User: How does this 81-residue minibinder sit on its target, a bacterial DUF3806 domain-containing protein?

Target: MPVVFRTPFFQPIDGEDRETNPGVYGKALARWLVEALAARGVTVHGVIPEDFGWVVMVSREPCLLWYGCGNVEGSTDTWTIFPVAEPSVLQRLFHRVDVATEAGRLEAHLRALVPGIPQVADIAWS

Starting design: MRFKSIDEEADYQVRGLTVETALAFVEEQTKFGFSPRKAERLKEMIRSGESSLEEIKDALRFAVRAMLQARQHFDELRRRR

Backbone model:
């Protein structure tokens, strides 16, 4: 379940939107999320620039599990995190993983963490 | 053609690629949402010759899925206004 929220705590990092796209941010949010997940016992295996923001990679196998992090409509005040859970190609064909359980775990971490963001306001869950 | 899921759409787009057509595919995706930076990164991976075709297809599939997932998410945010 995706989340949208406002906070002044995360700011664009100089030059980051040359790794993404002009006006597309989320690196500070992604870095915060890495540390917050680590505190909950979740190891992050990569932080990757993308067209929309930043990917926080949780797992590639047996499920592809990640969080997308970005700003909303060019804002430096309004942010979003959306979880993604997808089976690997092999798991889809031969062994089914419980993707819904993994998606629920990704969401549960967000629900525990987002209220703790400094100066956070207007938290809206999809 | 309409796809029932982002998974199906991403898989359809990459399943028939060869190393030779993968470069053109990445360039074409800049017309549909890949940033120049993402396209450059992917083309460098392909040109390096260090990745197998299957590794290339996996990377391109992820790149397409991430674009489509994000588009769906941000389109949904706009609709909630």
């Amino acid at each position: 379940m995706p989340v949208v929220f406002r906070t002044p705590f995360f700011q664009p990092i100089d030059g980051e939107d040359r790794e993404t796209n002009p006006g597309v941010y989320g690196k500070a949010l992604a870095r915060w999320l890495v540390e917050a997940l680590a505190a909950r016992g979740v190891t992050v295996h990569g932080v990757i620039p993308e067209d929309f923001g930043w990917v926080v990679m949780v797992s590639r196998e047996p499920c592809l599990l990640w969080y997308g992090c970005g700003n909303v409509e060019g804002s430096t005040d309004t942010w979003t995190i959306f979880p993604v859970a997808e089976p690997s190609v092999l798991q889809r064909l031969f062994h089914r993983v419980d993707v819904a359980t993994e998606a629920g775990r990704l969401e549960a971490h967000l629900r525990a963490l987002v209220p703790g963001i400094p100066q956070v306001a207007d938290i809206a869950w999809s | 053609m309409r796809f029932k899921s982002i998974d199906e759409e991403a898989d359809y787009q990459v399943r028939g690629l060869t190393v030779e057509t993968a470069l053109a595919f990445v360039e074409e995706q800049t017309k549909f949402g890949f940033s120049p930076r993402k396209a450059e990164r992917l083309k460098e991976m392909i040109r390096s010759g260090e990745s197998s075709l299957e590794e290339i297809k996996d990377a391109l599939r992820f790149a397409v899925r991430a674009m489509l997932q994000a588009r769906q998410h941000f389109d949904e945010l706009r609709r909630r206004r």

Reply: Binder helix 4 lies across the target's strands, meeting side chains that include target Met57, Trp66 and Phe82. Binder helix 3 and the loop before it face an acidic patch formed by target Glu19, Glu50 and Asp51. Every structure and outcome here is a computed prediction, with no laboratory measurement behind it.

User: What does Lys38→Ile do in binder helix 3?

Reply: Predicted affinity falls sharply. Lys38 forms salt bridges with target Glu50 and Asp51, and with isoleucine the binder can no longer be placed reliably. A short, hydrophobic side chain cannot pair with those carboxylates, which probably costs the binder an anchor.

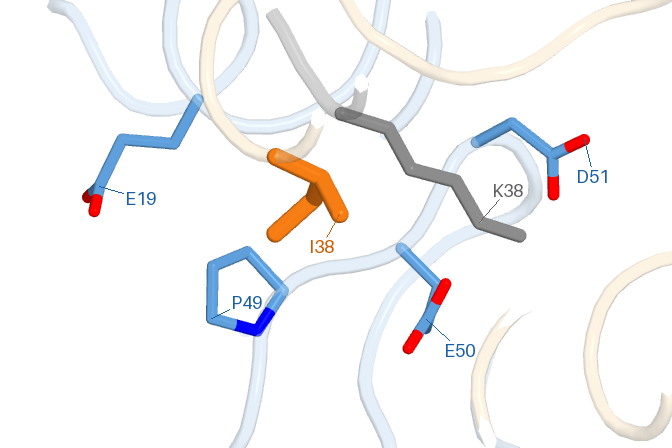
Lys38→Ile is shown with the old side chain gray, the new one orange, and target Glu19, Pro49, Glu50 and Asp51 blue. These views use one predicted model apiece and draw its polar contacts as dashes; the text counts only contacts that most of the models share.

User: And Glu40→Gln, in the same helix?

Reply: Predicted binding is essentially unchanged. Neither side chain makes a lasting contact with the target, so this charge seems to matter little.

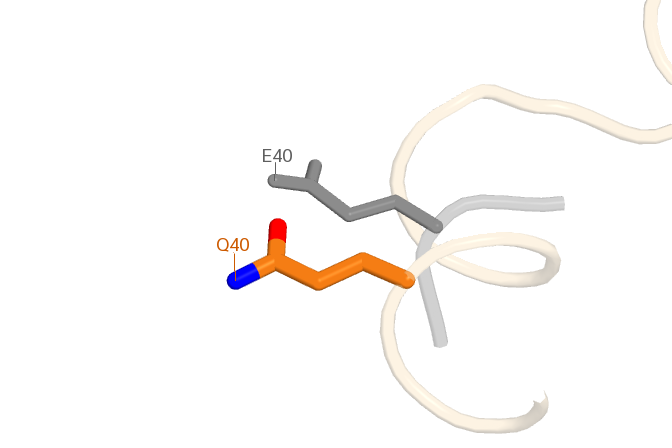
Glu40→Gln is shown with no target residue near enough to draw.

User: What about Phe62→Pro in helix 4?

Reply: This mutant ranks far lower. Phe62 nestles among target Val55, Met57, Leu64 and Trp66, whereas the proline version has no dependable docking arrangement. Proline removes the large ring and also lacks the amide hydrogen a helix needs, so lost packing and a distorted backbone may both contribute.

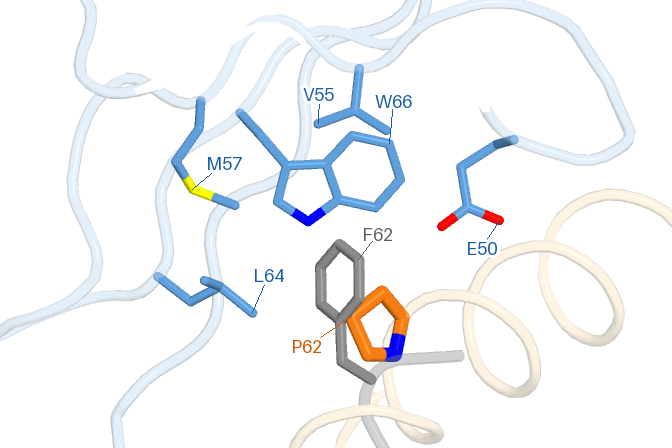
Phe62→Pro is overlaid on the parent's pose beside target Val55, Met57, Leu64 and Trp66.

User: How does Pro36→Leu fare in helix 3?

Reply: It ranks about level with the parent sequence. Pro36 only grazes target Asn21, and leucine finds no regular partner. Binder Leu77 also loses its contact with target Thr80, at no apparent cost.

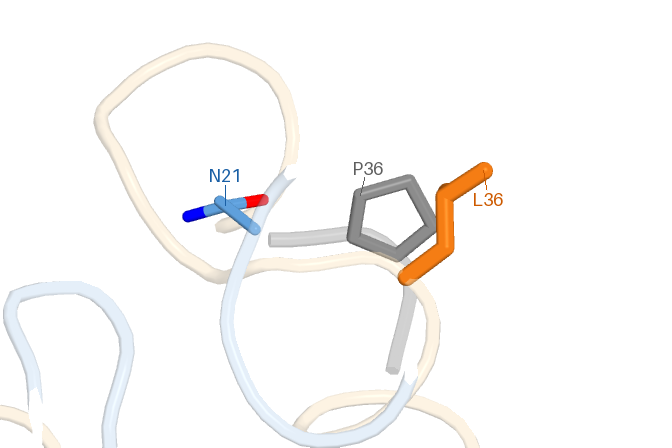
Pro36→Leu appears beside target Asn21.

User: What happens with Arg61→Pro?

Reply: The modelled interaction gets much weaker. Arg61 rests against target Val89, close to the like charge of target Arg92, and the mutant's placement is uncertain. Any relief from repulsion is probably outweighed by losing that packing and putting proline into helix 4.

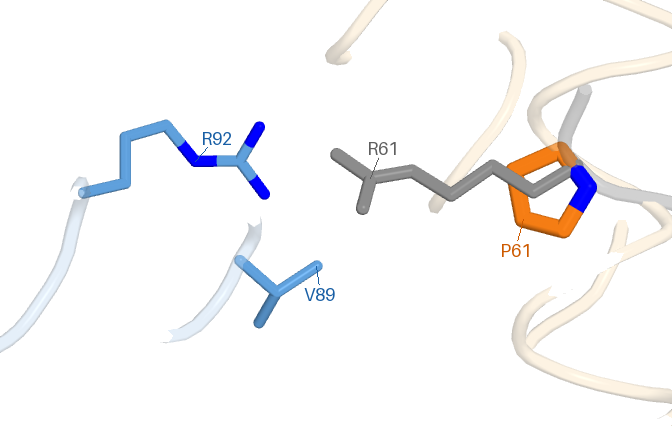
Arg61→Pro is overlaid on the parent's pose near target Val89 and Arg92.

User: And Phe74→Leu, further along that helix?

Reply: Predicted affinity holds roughly steady. The ring's contacts with target Phe52 and Thr80 disappear, as does binder Leu77's with Thr80, while binder Ala70 gains one with target Phe82. That small rearrangement may compensate, or the ring may simply contribute little.

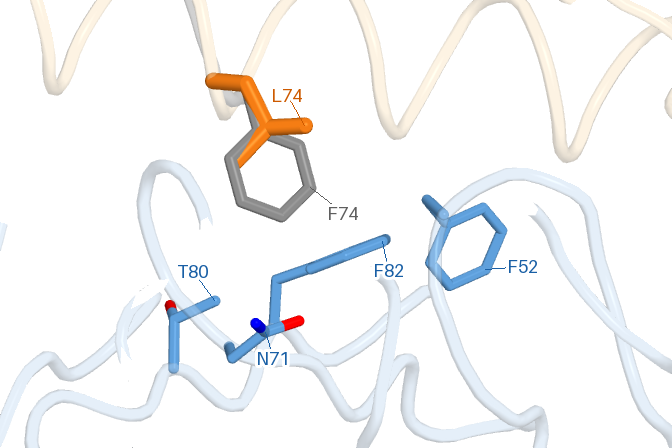
Phe74→Leu is drawn with target Phe52, Asn71, Thr80 and Phe82.

User: What does Gln69→Met do?

Reply: The ranking hardly moves. In helix 4, Gln69 lies against target Trp66 and Val84 and hydrogen-bonds to target Glu86. Methionine keeps only the Val84 contact, but binder Arg61 is no longer close to target Arg92. The hydrogen bond appears dispensable in this setting.

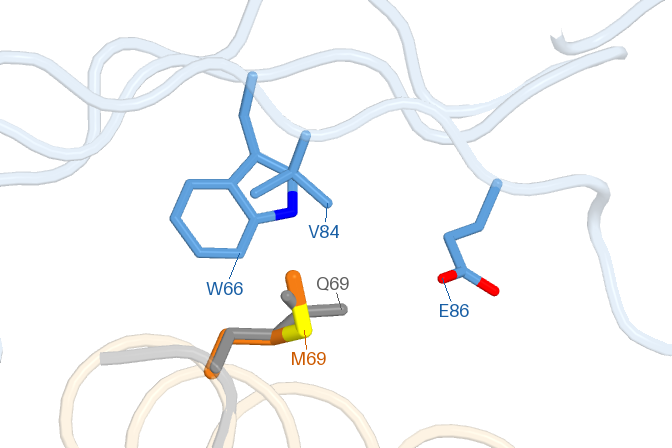
Gln69→Met appears with target Trp66, Val84 and Glu86.

User: What about Ser35→Val, in the loop before helix 3?

Reply: It is expected to reduce affinity. Ser35 hydrogen-bonds to target Asp51 through both backbone and side chain. Valine keeps the backbone bond and touches target Thr20, Asn21 and Asp51, but has no hydroxyl. Binder Lys38 also stops packing against Asp51, and binder Arg41 loses its bond to the backbone of target Pro49. Added nonpolar contact seems a poor substitute for this polar network.

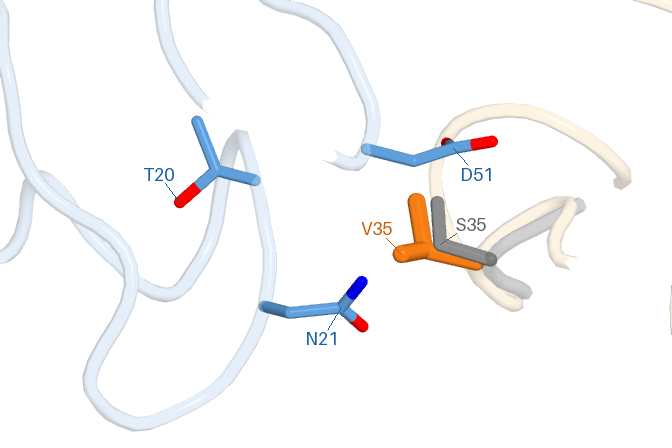
Ser35→Val is shown beside target Thr20, Asn21 and Asp51.

User: How does Arg37→Tyr compare?

Reply: Predicted binding is improved, and this mutant becomes the parent sequence. From helix 3, arginine leans on target Glu19, while tyrosine reaches both Glu19 and target Arg18. The ring plausibly offers a broader surface to their side-chain carbons without bringing a positive charge near Arg18.

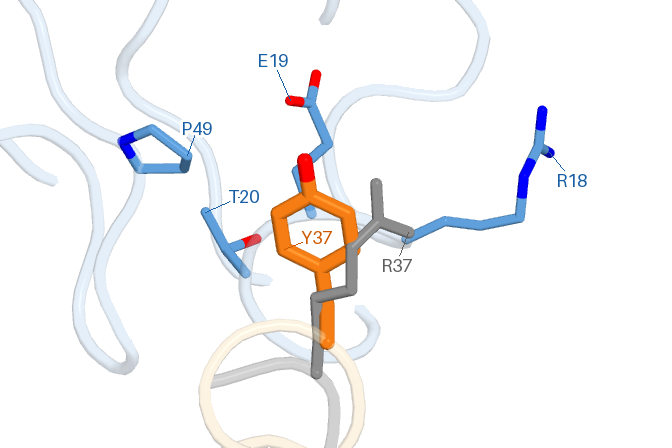
Arg37→Tyr is drawn with target Arg18, Glu19, Thr20 and Pro49.

User: On that parent, what does Gly33→Ser do?

Reply: Predicted affinity falls steeply, so glycine stays. This loop residue brushes target Asn21 and Asp51, and serine brushes only Asp51. Binder Leu77 loses target Thr80 too, but that loss is tolerated in other mutants, so the contacts don't explain the drop. The loop may need a backbone shape that only glycine adopts easily.

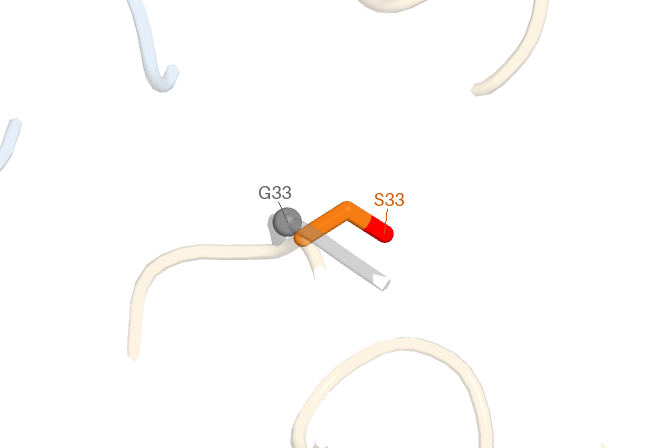
Gly33→Ser is shown with no target residue within drawing range.

User: And Ala70→Gly, in helix 4?

Reply: The modelled interaction gets much stronger, and Gly70 joins Tyr37 in the parent sequence. Alanine presses on target Phe52, whereas glycine only skims target Phe52 and Phe82. Elsewhere, binder Tyr37 gains a hydrogen bond to target Glu19 and contact with target Pro49, while binder Ala66 loses target Trp66. Glycine usually destabilizes a helix, but removing the methyl group here may let the whole binder settle more favorably.

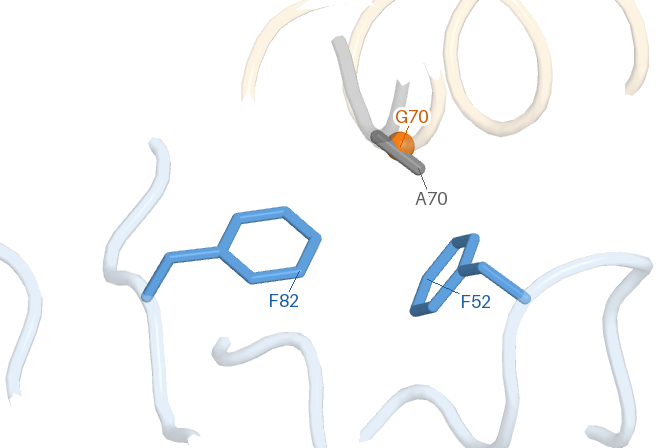
Ala70→Gly appears beside target Phe52 and Phe82.

User: What comes of Lys38→Asn?

Reply: Predicted binding is greatly reduced. Salt bridges to target Glu50 and Asp51 give way to a hydrogen bond with Glu50, and binder Tyr37 loses its bond to target Glu19. New packing along binder helix 4 does not make up for it. Since polar asparagine and nonpolar isoleucine both rank far lower, the site probably needs lysine's charge and reach.

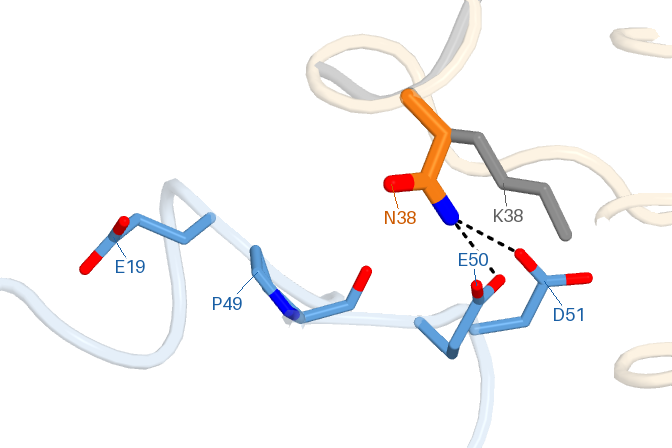
Lys38→Asn is shown with target Glu19, Pro49, Glu50 and Asp51.

User: What about Arg80→Ser, at the end of helix 4?

Reply: It ranks about the same as the parent sequence. Arginine touches and hydrogen-bonds to target Ser126, while serine has no persistent contact. The bond between binder Tyr37 and target Glu19 also goes, suggesting that neither link is decisive.

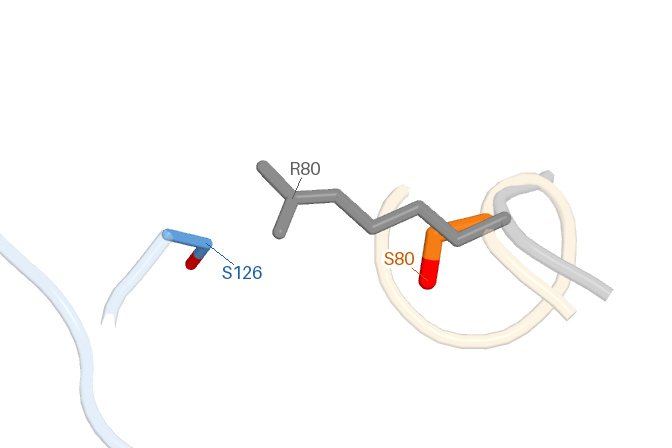
Arg80→Ser is drawn near target Ser126.

User: And Asp11→Tyr, in helix 1?

Reply: There is no real change in predicted affinity. Asp11 scarcely reaches target Arg92, and tyrosine settles against nothing on the target, consistent with a position at the fringe of the interface.

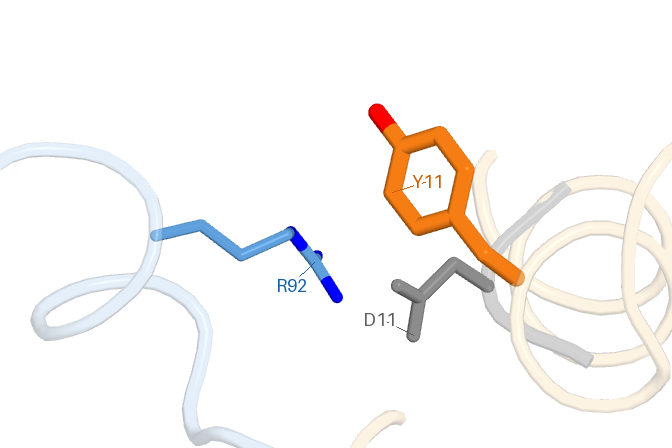
Asp11→Tyr appears near target Arg92.

User: How does Arg65→Ser fare in helix 4?

Reply: Predicted affinity rises, and Ser65 is carried into the parent sequence. Arg65 contacts target Leu64 and forms a salt bridge with target Glu86, but sits near the positive target Arg92. Serine hydrogen-bonds to Glu86 without that repulsion, which may explain the gain. Its smaller size may also help, as binder Asp7 now meets target Pro87 and binder Ala66 regains target Trp66, although binder Lys38 and Arg80 give up some contact.

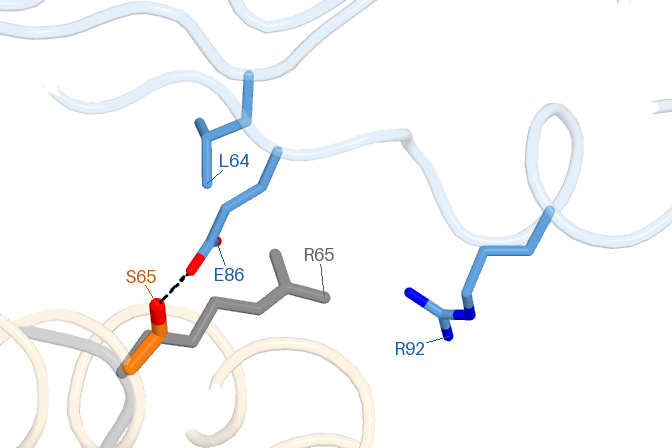
Arg65→Ser is shown with target Leu64, Glu86 and Arg92.

User: What does Arg78→His do?

Reply: The modelled interaction stays much as it is. Either side chain makes only glancing contact with target Glu73 from helix 4. Binder Lys38 regains its packing against target Asp51, with no evident benefit.

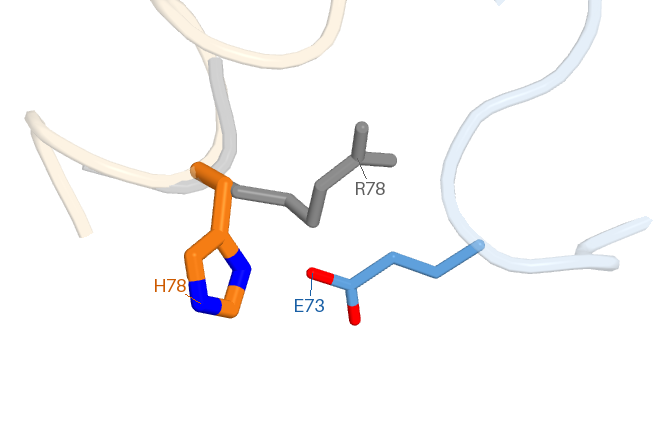
Arg78→His is drawn beside target Glu73.

User: And Arg81→Lys, at the binder's C-terminus?

Reply: Predicted binding is about the same, so arginine stays. In this parent, Arg81 hardly meets target Glu73, while lysine lies against it and forms a salt bridge. An ion pair at a chain end, probably mobile and exposed to water, may be worth little.

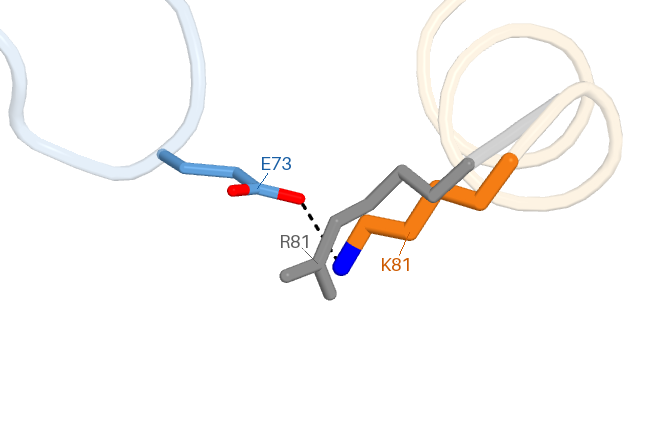
Arg81→Lys appears beside target Glu73.

User: Which design ranks highest overall?

Reply: The one carrying Arg37→Tyr + Arg65→Ser + Ala70→Gly. It ranks far higher than the start, and its interface is predicted with confidence.

Final design: MRFKSIDEEADYQVRGLTVETALAFVEEQTKFGFSPYKAERLKEMIRSGESSLEEIKDALRFAVSAMLQGRQHFDELRRRR

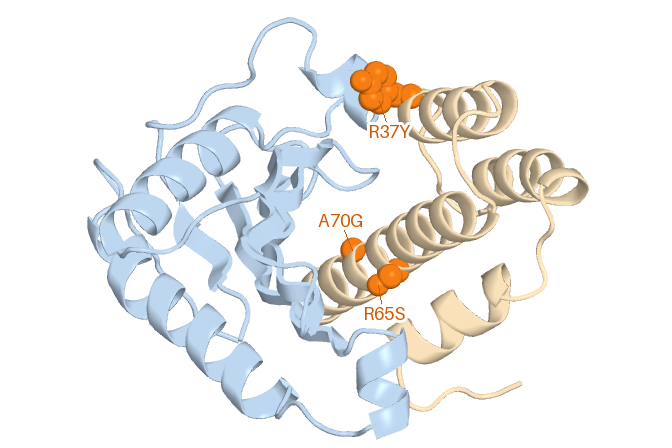
The whole complex shows the target in pale blue and the binder in pale orange, with orange spheres marking the mutations at positions 37, 65 and 70.

User: So what does this target want from a binder?

Reply: The predictions favor a charged anchor paired with a hydrophobic one. Binder Lys38 supplies a long, positive side chain for target Glu50 and Asp51, supported by a small hydroxyl at binder position 35 and glycine at 33. Binder Phe62 sets a large ring against the patch around target Met57 and Trp66, though its only replacement, proline, cannot separate the ring's role from the helix's.

Around these, they favor tyrosine at binder position 37 beside target Glu19, a small neutral hydrogen-bonding residue at 65 near target Glu86 and Arg92, and glycine at 70 opposite target Phe52. Binder positions 11, 36, 40, 69, 74, 78, 80 and 81 tolerate the mutations tried, so a visible contact is not always an important one. The changes to avoid are proline at 61 or 62, removing the charge at 38, replacing the loop's glycine or serine, and placing a positive side chain at 65, next to target Arg92.